User: The target is the anti-sigma F factor antagonist from Eubacteriales: MQTYLDFQMKDDVLIVNIVGDLDHHQATQAREEIDRTIEAFKSKNLILDFSKVEFMDSSGIGVVMGRYNKVKEKGGEILIIGCSKYVKLILEMAGIFTIIRYCESLNEALEKFQAMEEQREVSGNDK

The starting nanobody, numbered sequentially along its chain: EVQLVESGGGLVQPGGSLRLSCTTSTSILLAYLMGWYRQAPGKQRELVASITLGLGTSYADSMKGRFTISRDNARNTVFLEMNNLTTEDTAVYYCNAVIQRAPGKYRSYWGQGTQVTVSS

Predicted complex (target, then binder):
């Protein structure tokens, strides 16, 4: 079983569904693919969907951190969804959820992006 | 079900040139992003070049203008022109494509690879 990526575009959010394992080799490949796809789609916002990740070692933390830095550099936001208990624990222990919001579902994550856009872009109102 | 078939690899002397081809089994107009990666023995797979449907290109810094990616939509093919090859370019070269599966939905696919060997 080979690891692969599914992508979905919804408005200005790129949704990346990682399918398979995230070990050292797969993480290196995934970083490059995601970055090229962000550039190609010119998306500023990212959702990383871990619902199909079966195994992940610490290399997966690098995928998350690198994408966080890339997205923030462009002034966007990143959310994480779909983690198993195992994956969620790894990311939590690494401190990821102190800087990246976790959502239980794709719909919840998309709603949060919508709320962020309304709050940020309100003319003459900065709250 | 989507298949990417690489060709054009082989044995070449240092300073030589090769042209790699990657043909898709589906319309290349569904391939929003295509690219070439390579993997040398004992090393990790690395990006070489990518090209979008809109013809935007990107290259890894180490290619130093020696490599050129292009696409021929009529032939469902992406090319990699490789010039001034050195032994450091010896690797298996893989085609990658991000193919539209449905409106707003895409999947990444890989070819089987083609061997490039640069040897005197």

Advisor: All structures and binding changes here are computed predictions, not measurements.

User: The binder's Tyr32, in CDR1, packs on the target's Ala40 and Phe41 and hydrogen-bonds to Ala40's backbone; Asn96, in CDR3, grazes target Glu33. Does Tyr32→Val + Asn96→Glu strengthen binding?

Advisor: No, predicted binding weakens sharply, with no reliable pose. Valine may be too short to replace the ring, and glutamate may repel Glu33.

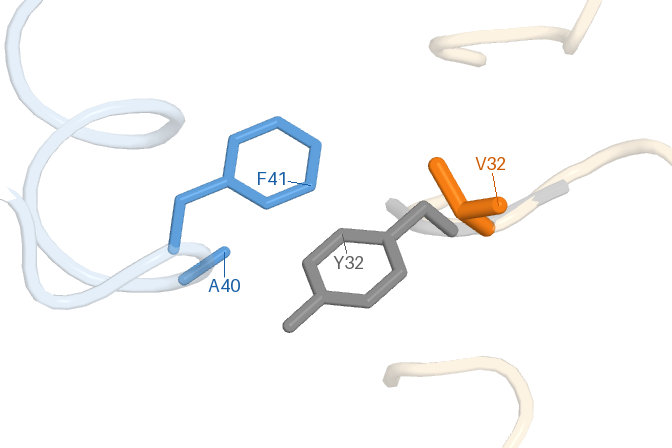
Tyr32→Val near target Ala40 and Phe41, with the old side chain gray, the new one orange and target residues blue. Here and below, any dashes link polar atoms that lie close in one sampled model; the discussion ignores those that don't recur across predictions.

User: In CDR3, Tyr106 pairs backbones with target Phe7 and packs on Phe7 and Phe41. Arg107 rests on target Tyr4 and salt-bridges to Asp6. What's the effect of Tyr106→Phe + Arg107→Lys?

Advisor: Strongly negative: the model cannot place this mutant confidently. Both mutations are conservative, so tyrosine's hydroxyl, arginine's broad charged tip or both may matter.

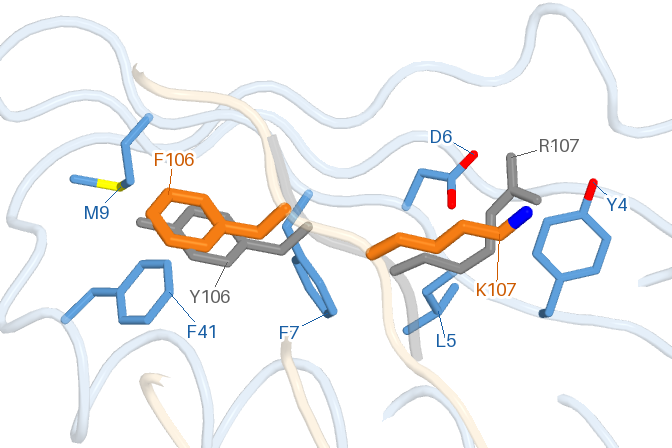
Tyr106→Phe + Arg107→Lys near target Tyr4, Asp6, Phe7 and Phe41.

User: Ser58, in CDR2, brushes target Arg36, and Val98, in CDR3, packs on target Phe7. Is Ser58→Asp + Val98→Asp bad news?

Advisor: Yes, predicted binding falls steeply, leaving no dependable pose. Burying a charge against Phe7's nonpolar ring is probably costly.

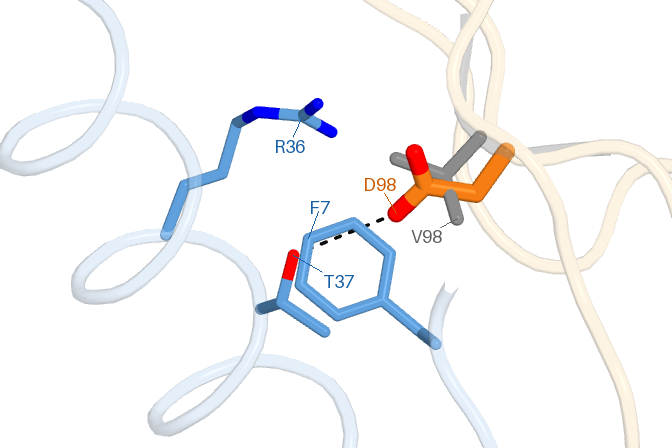
Val98→Asp near target Phe7, Arg36 and Thr37.

User: At those same contacts, does Ser58→Thr + Val98→Asp bind more strongly?

Advisor: No, it is predicted to bind far worse, again without a credible pose. Serine to threonine is mild, so suspicion falls on the shared Asp98, though it is never tried alone.

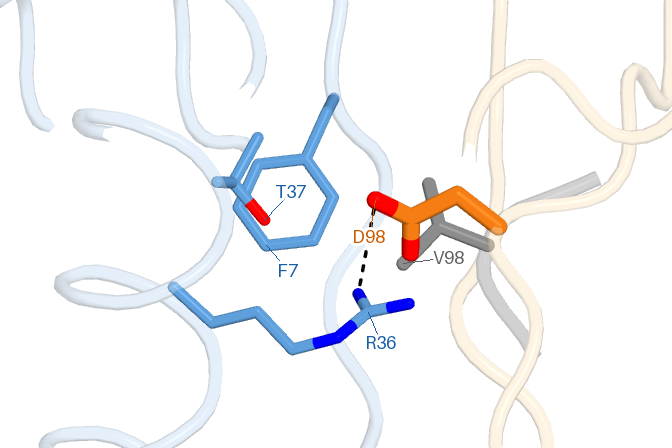
Val98→Asp in this mutant, beside target Phe7, Arg36 and Thr37.

User: Gly104, in CDR3, pairs backbones with target Met9, while Tyr106 lies on the target's Phe7 and Phe41. What does Gly104→Phe + Tyr106→Leu do?

Advisor: It greatly weakens predicted binding, and the pose is uncertain. Leucine may fit those rings poorly, or phenylalanine may disturb the loop.

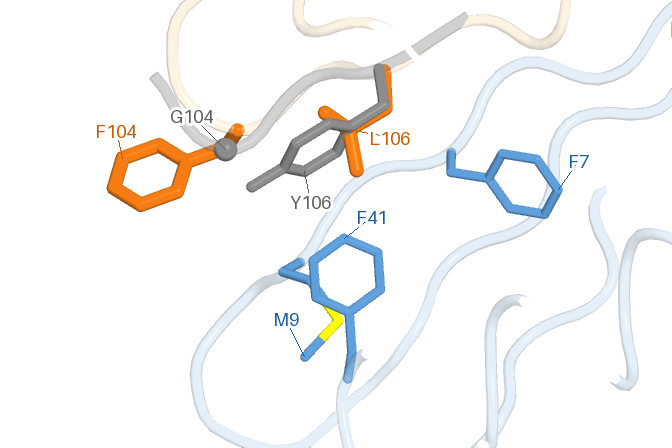
Gly104→Phe + Tyr106→Leu near target Phe7, Met9 and Phe41.

User: Leu33, in CDR1, packs on target Arg36 and Ala40, and Thr52, in CDR2, just reaches Ala40. Is Leu33→Asp + Thr52→Val harmful?

Advisor: Yes, predicted binding drops. Asp33 salt-bridges to Arg36 but leaves Ala40, which Val52 still only grazes. Despite some gains elsewhere, the bridge may not repay the lost nonpolar packing.

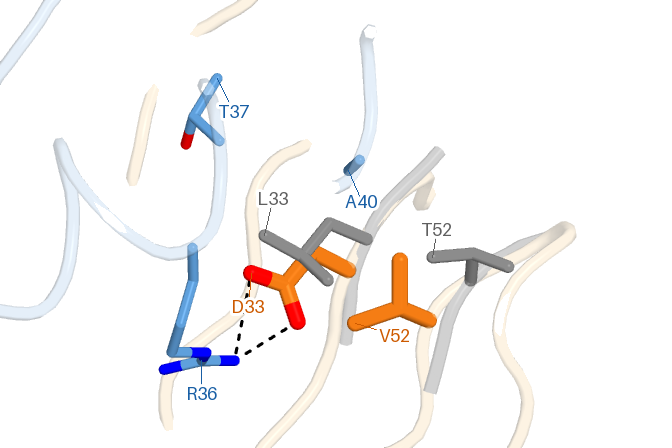
Leu33→Asp + Thr52→Val near target Arg36, Thr37 and Ala40.

User: Does Tyr106→Arg + Arg107→His, replacing the ring on target Phe7 and the bridge to target Asp6, improve binding?

Advisor: No, predicted binding is much weaker, with no trustworthy pose. Arginine brings charge to a nonpolar patch, while the shorter, mostly neutral histidine probably cannot keep the bridge.

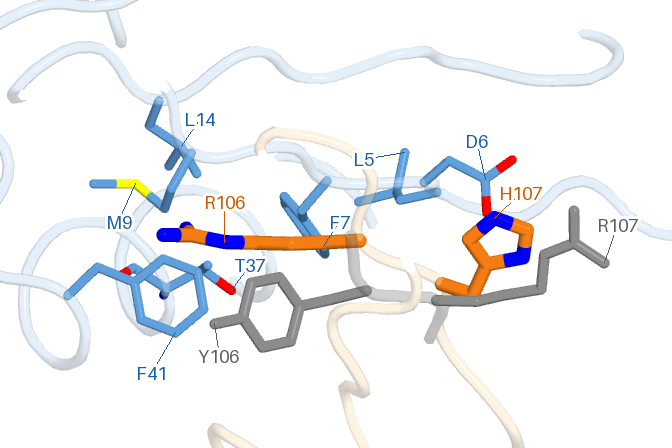
Tyr106→Arg + Arg107→His laid onto the earlier design's pose, near target Asp6, Phe7 and Phe41.

User: What about Asn96→Phe + Tyr106→Met, at the binder's light contact with target Glu33 and its packing on Phe7 and Phe41?

Advisor: The predicted effect is very negative, and no convincing pose emerges. Flexible methionine may be a poor substitute for tyrosine's ring, though Phe96 could also be responsible.

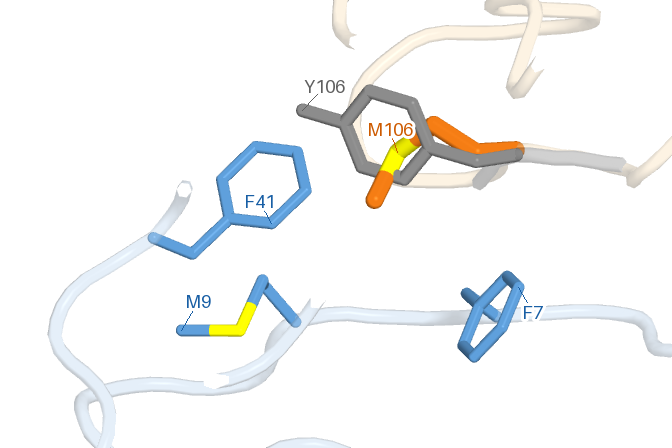
Tyr106→Met near target Phe7, Met9 and Phe41.

User: Is Gly104→Asn, at the backbone bond to target Met9, bad news?

Advisor: No, it's good news: predicted binding improves, and this becomes the working design. Asn104 keeps the same bond, so the contacts don't explain the gain. Asparagine may steady the loop while tolerating glycine-like backbone angles.

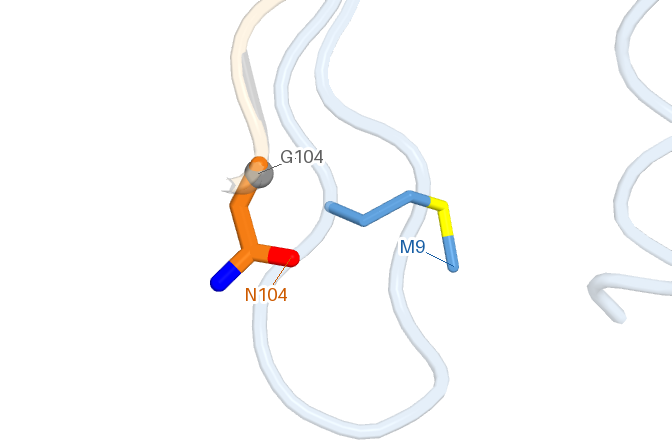
Gly104→Asn beside target Met9.

User: Asn104 holds target Met9's backbone, and neighboring Lys105 packs on target Gln8. Does Asn104→Gly + Lys105→Leu beat the working design?

Advisor: No, predicted binding weakens, although both contacts survive. Undoing the helpful asparagine could account for that, so leucine's own effect is unclear.

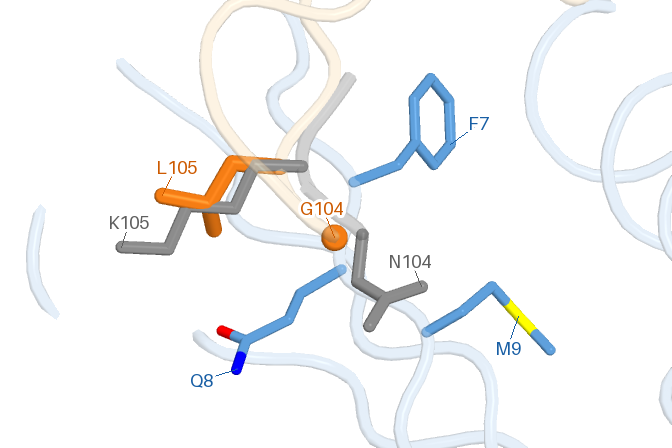
Asn104→Gly + Lys105→Leu near target Phe7, Gln8 and Met9.

User: Leu33 lies on target Arg36 and Ala40, and Asn104 bonds to target Met9. What's the effect of Leu33→Phe + Asn104→Leu?

Advisor: Strongly negative, in the prediction. Leu104 keeps the backbone bond, but Phe33 loses Ala40, and the binder's contacts around Arg36 rearrange. The ring may be too bulky, or leucine may suit the loop poorly.

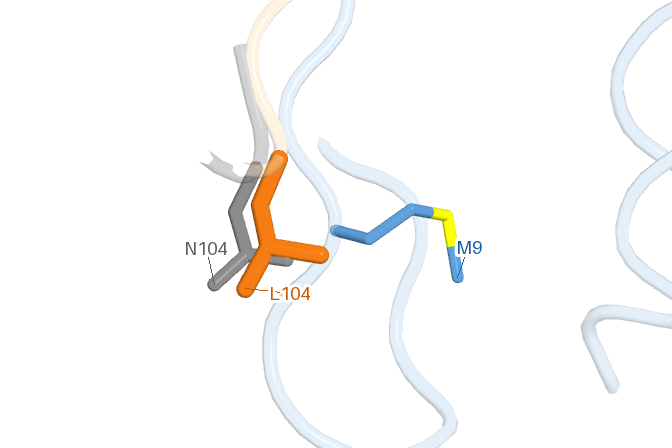
Asn104→Leu beside target Met9.

User: Tyr32 packs on target Ala40 and Phe41, and Val98 on target Phe7. Does Tyr32→Arg + Val98→Tyr hurt?

Advisor: No, predicted binding strengthens, and both mutations join the working design. The pose shifts: Arg32 lies against target Met9 and Phe41, while Tyr98 packs on Phe7, Thr37 and Phe41 and hydrogen-bonds to Thr37. Asn104's side chain also bonds to Met9's backbone. Tyr98 plausibly fills the space between the target's strand and helix better, but neither mutation can be credited alone.

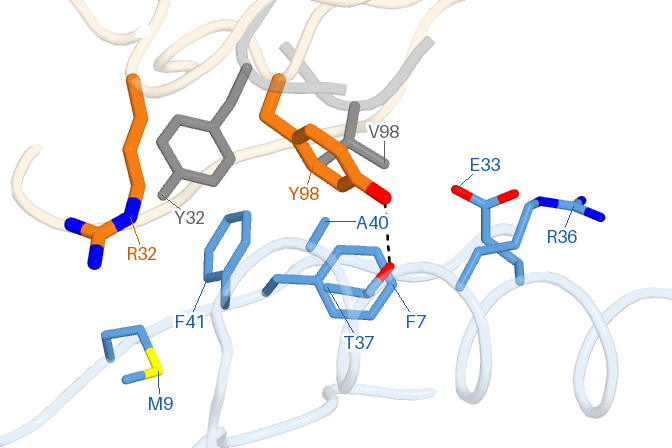
Tyr32→Arg + Val98→Tyr near target Phe7, Met9, Thr37 and Phe41.

User: Lys105 now touches target Asp6 and Gln8, and Ser108, also in CDR3, hydrogen-bonds to target Glu33. Does Lys105→Met + Ser108→Glu bring stronger binding?

Advisor: Yes, stronger binding is predicted, and the working design keeps both. Met105 packs on Asp6, Glu108 salt-bridges to target Arg36, and Tyr98 gains contact with target Ala40. The bridge may offset Glu108's closeness to the like-charged Glu33, though Met105 could contribute too.

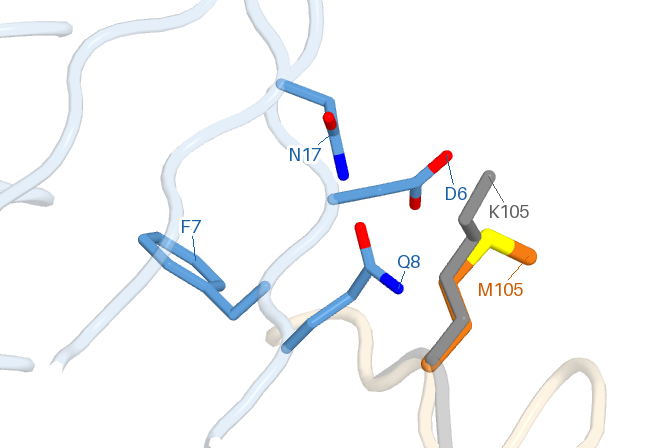
Lys105→Met near target Asp6, Phe7 and Gln8.

User: Glu108 sits against target Glu33 and bridges to Arg36. What's the effect of Glu108→Trp?

Advisor: Negative, as modelled. Trp108 packs on target Phe7, Glu33 and Arg36 and hydrogen-bonds to Thr37 and Glu33's backbone. But the bridge to Arg36 disappears, Tyr98 loses Thr37's hydrogen bond, and both Tyr98 and Leu33 leave target Ala40. The large ring seems to gain contacts at its neighbors' expense.

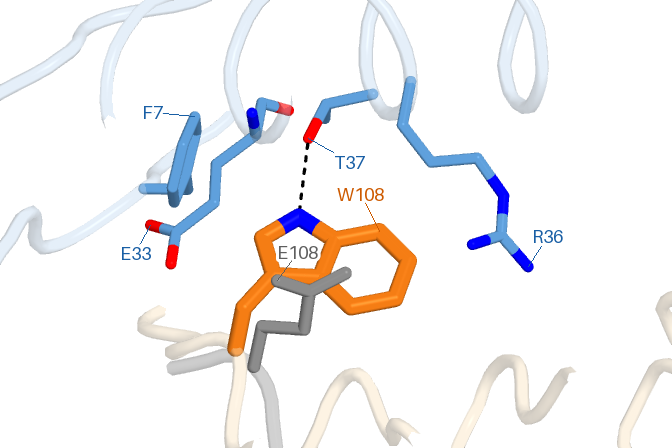
Glu108→Trp near target Phe7, Glu33, Arg36 and Thr37.

User: Leu33 packs on target Ala40; Tyr106 pairs backbones with target Phe7 and touches Phe41. Is Leu33→Ser + Tyr106→His bad news?

Advisor: Yes, predicted binding is far weaker. The pose shifts, Ser33 makes no lasting contact, His106 merely skims target Asp6, and Arg107 loses Tyr4 and its salt bridge. These smaller, polar residues probably remove packing that holds CDR3 in place.

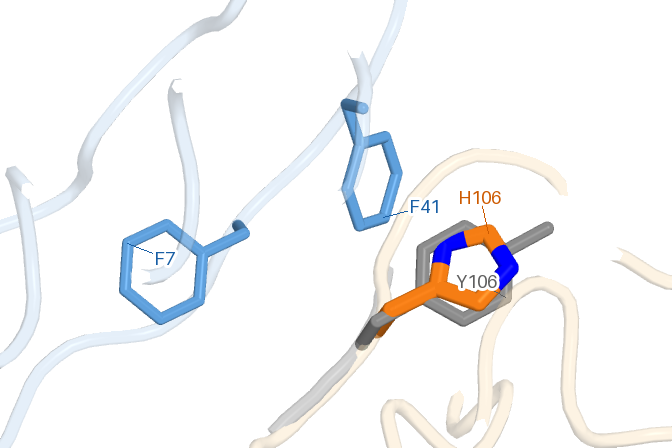
Tyr106→His near target Phe7 and Phe41.

User: Which design is best overall?

Advisor: The one carrying Tyr32→Arg + Val98→Tyr + Gly104→Asn + Lys105→Met + Ser108→Glu. It has a confidently modelled interface and is predicted to bind far better than the start: EVQLVESGGGLVQPGGSLRLSCTTSTSILLARLMGWYRQAPGKQRELVASITLGLGTSYADSMKGRFTISRDNARNTVFLEMNNLTTEDTAVYYCNAYIQRAPNMYREYWGQGTQVTVSS

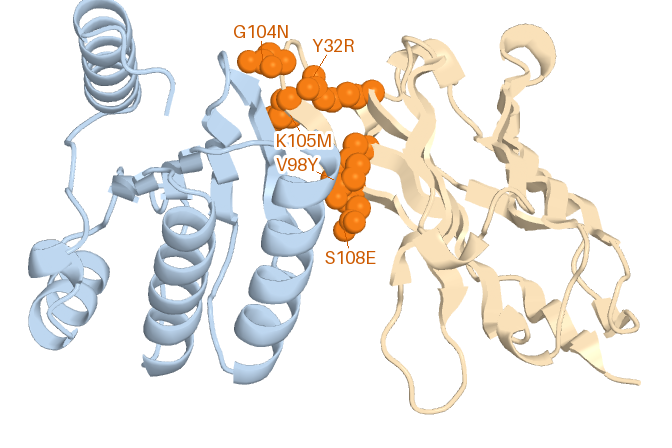
The final complex, target pale blue and binder pale orange, with side chains that differ from the start as orange spheres.

User: What does this target want from a binder?

Advisor: The predictions favor a CDR3 running along the target's strand, with Asn104 bonding to Met9's backbone, Tyr106 pairing with Phe7, and Arg107 bridging to Asp6. Against the target's helix, they favor a hydrogen-bonding aromatic at binder position 98 for Thr37 and Phe41, nonpolar Leu33 for Ala40, and acidic Glu108 for Arg36. The long side chains of Arg32 and Met105 also fit, though each arrives with another mutation.

They disfavor aspartate at binder position 98 and tryptophan at 108. Every mutant replacing Leu33, Tyr106 or Arg107 also fares worse, so those are best kept, although none is changed alone.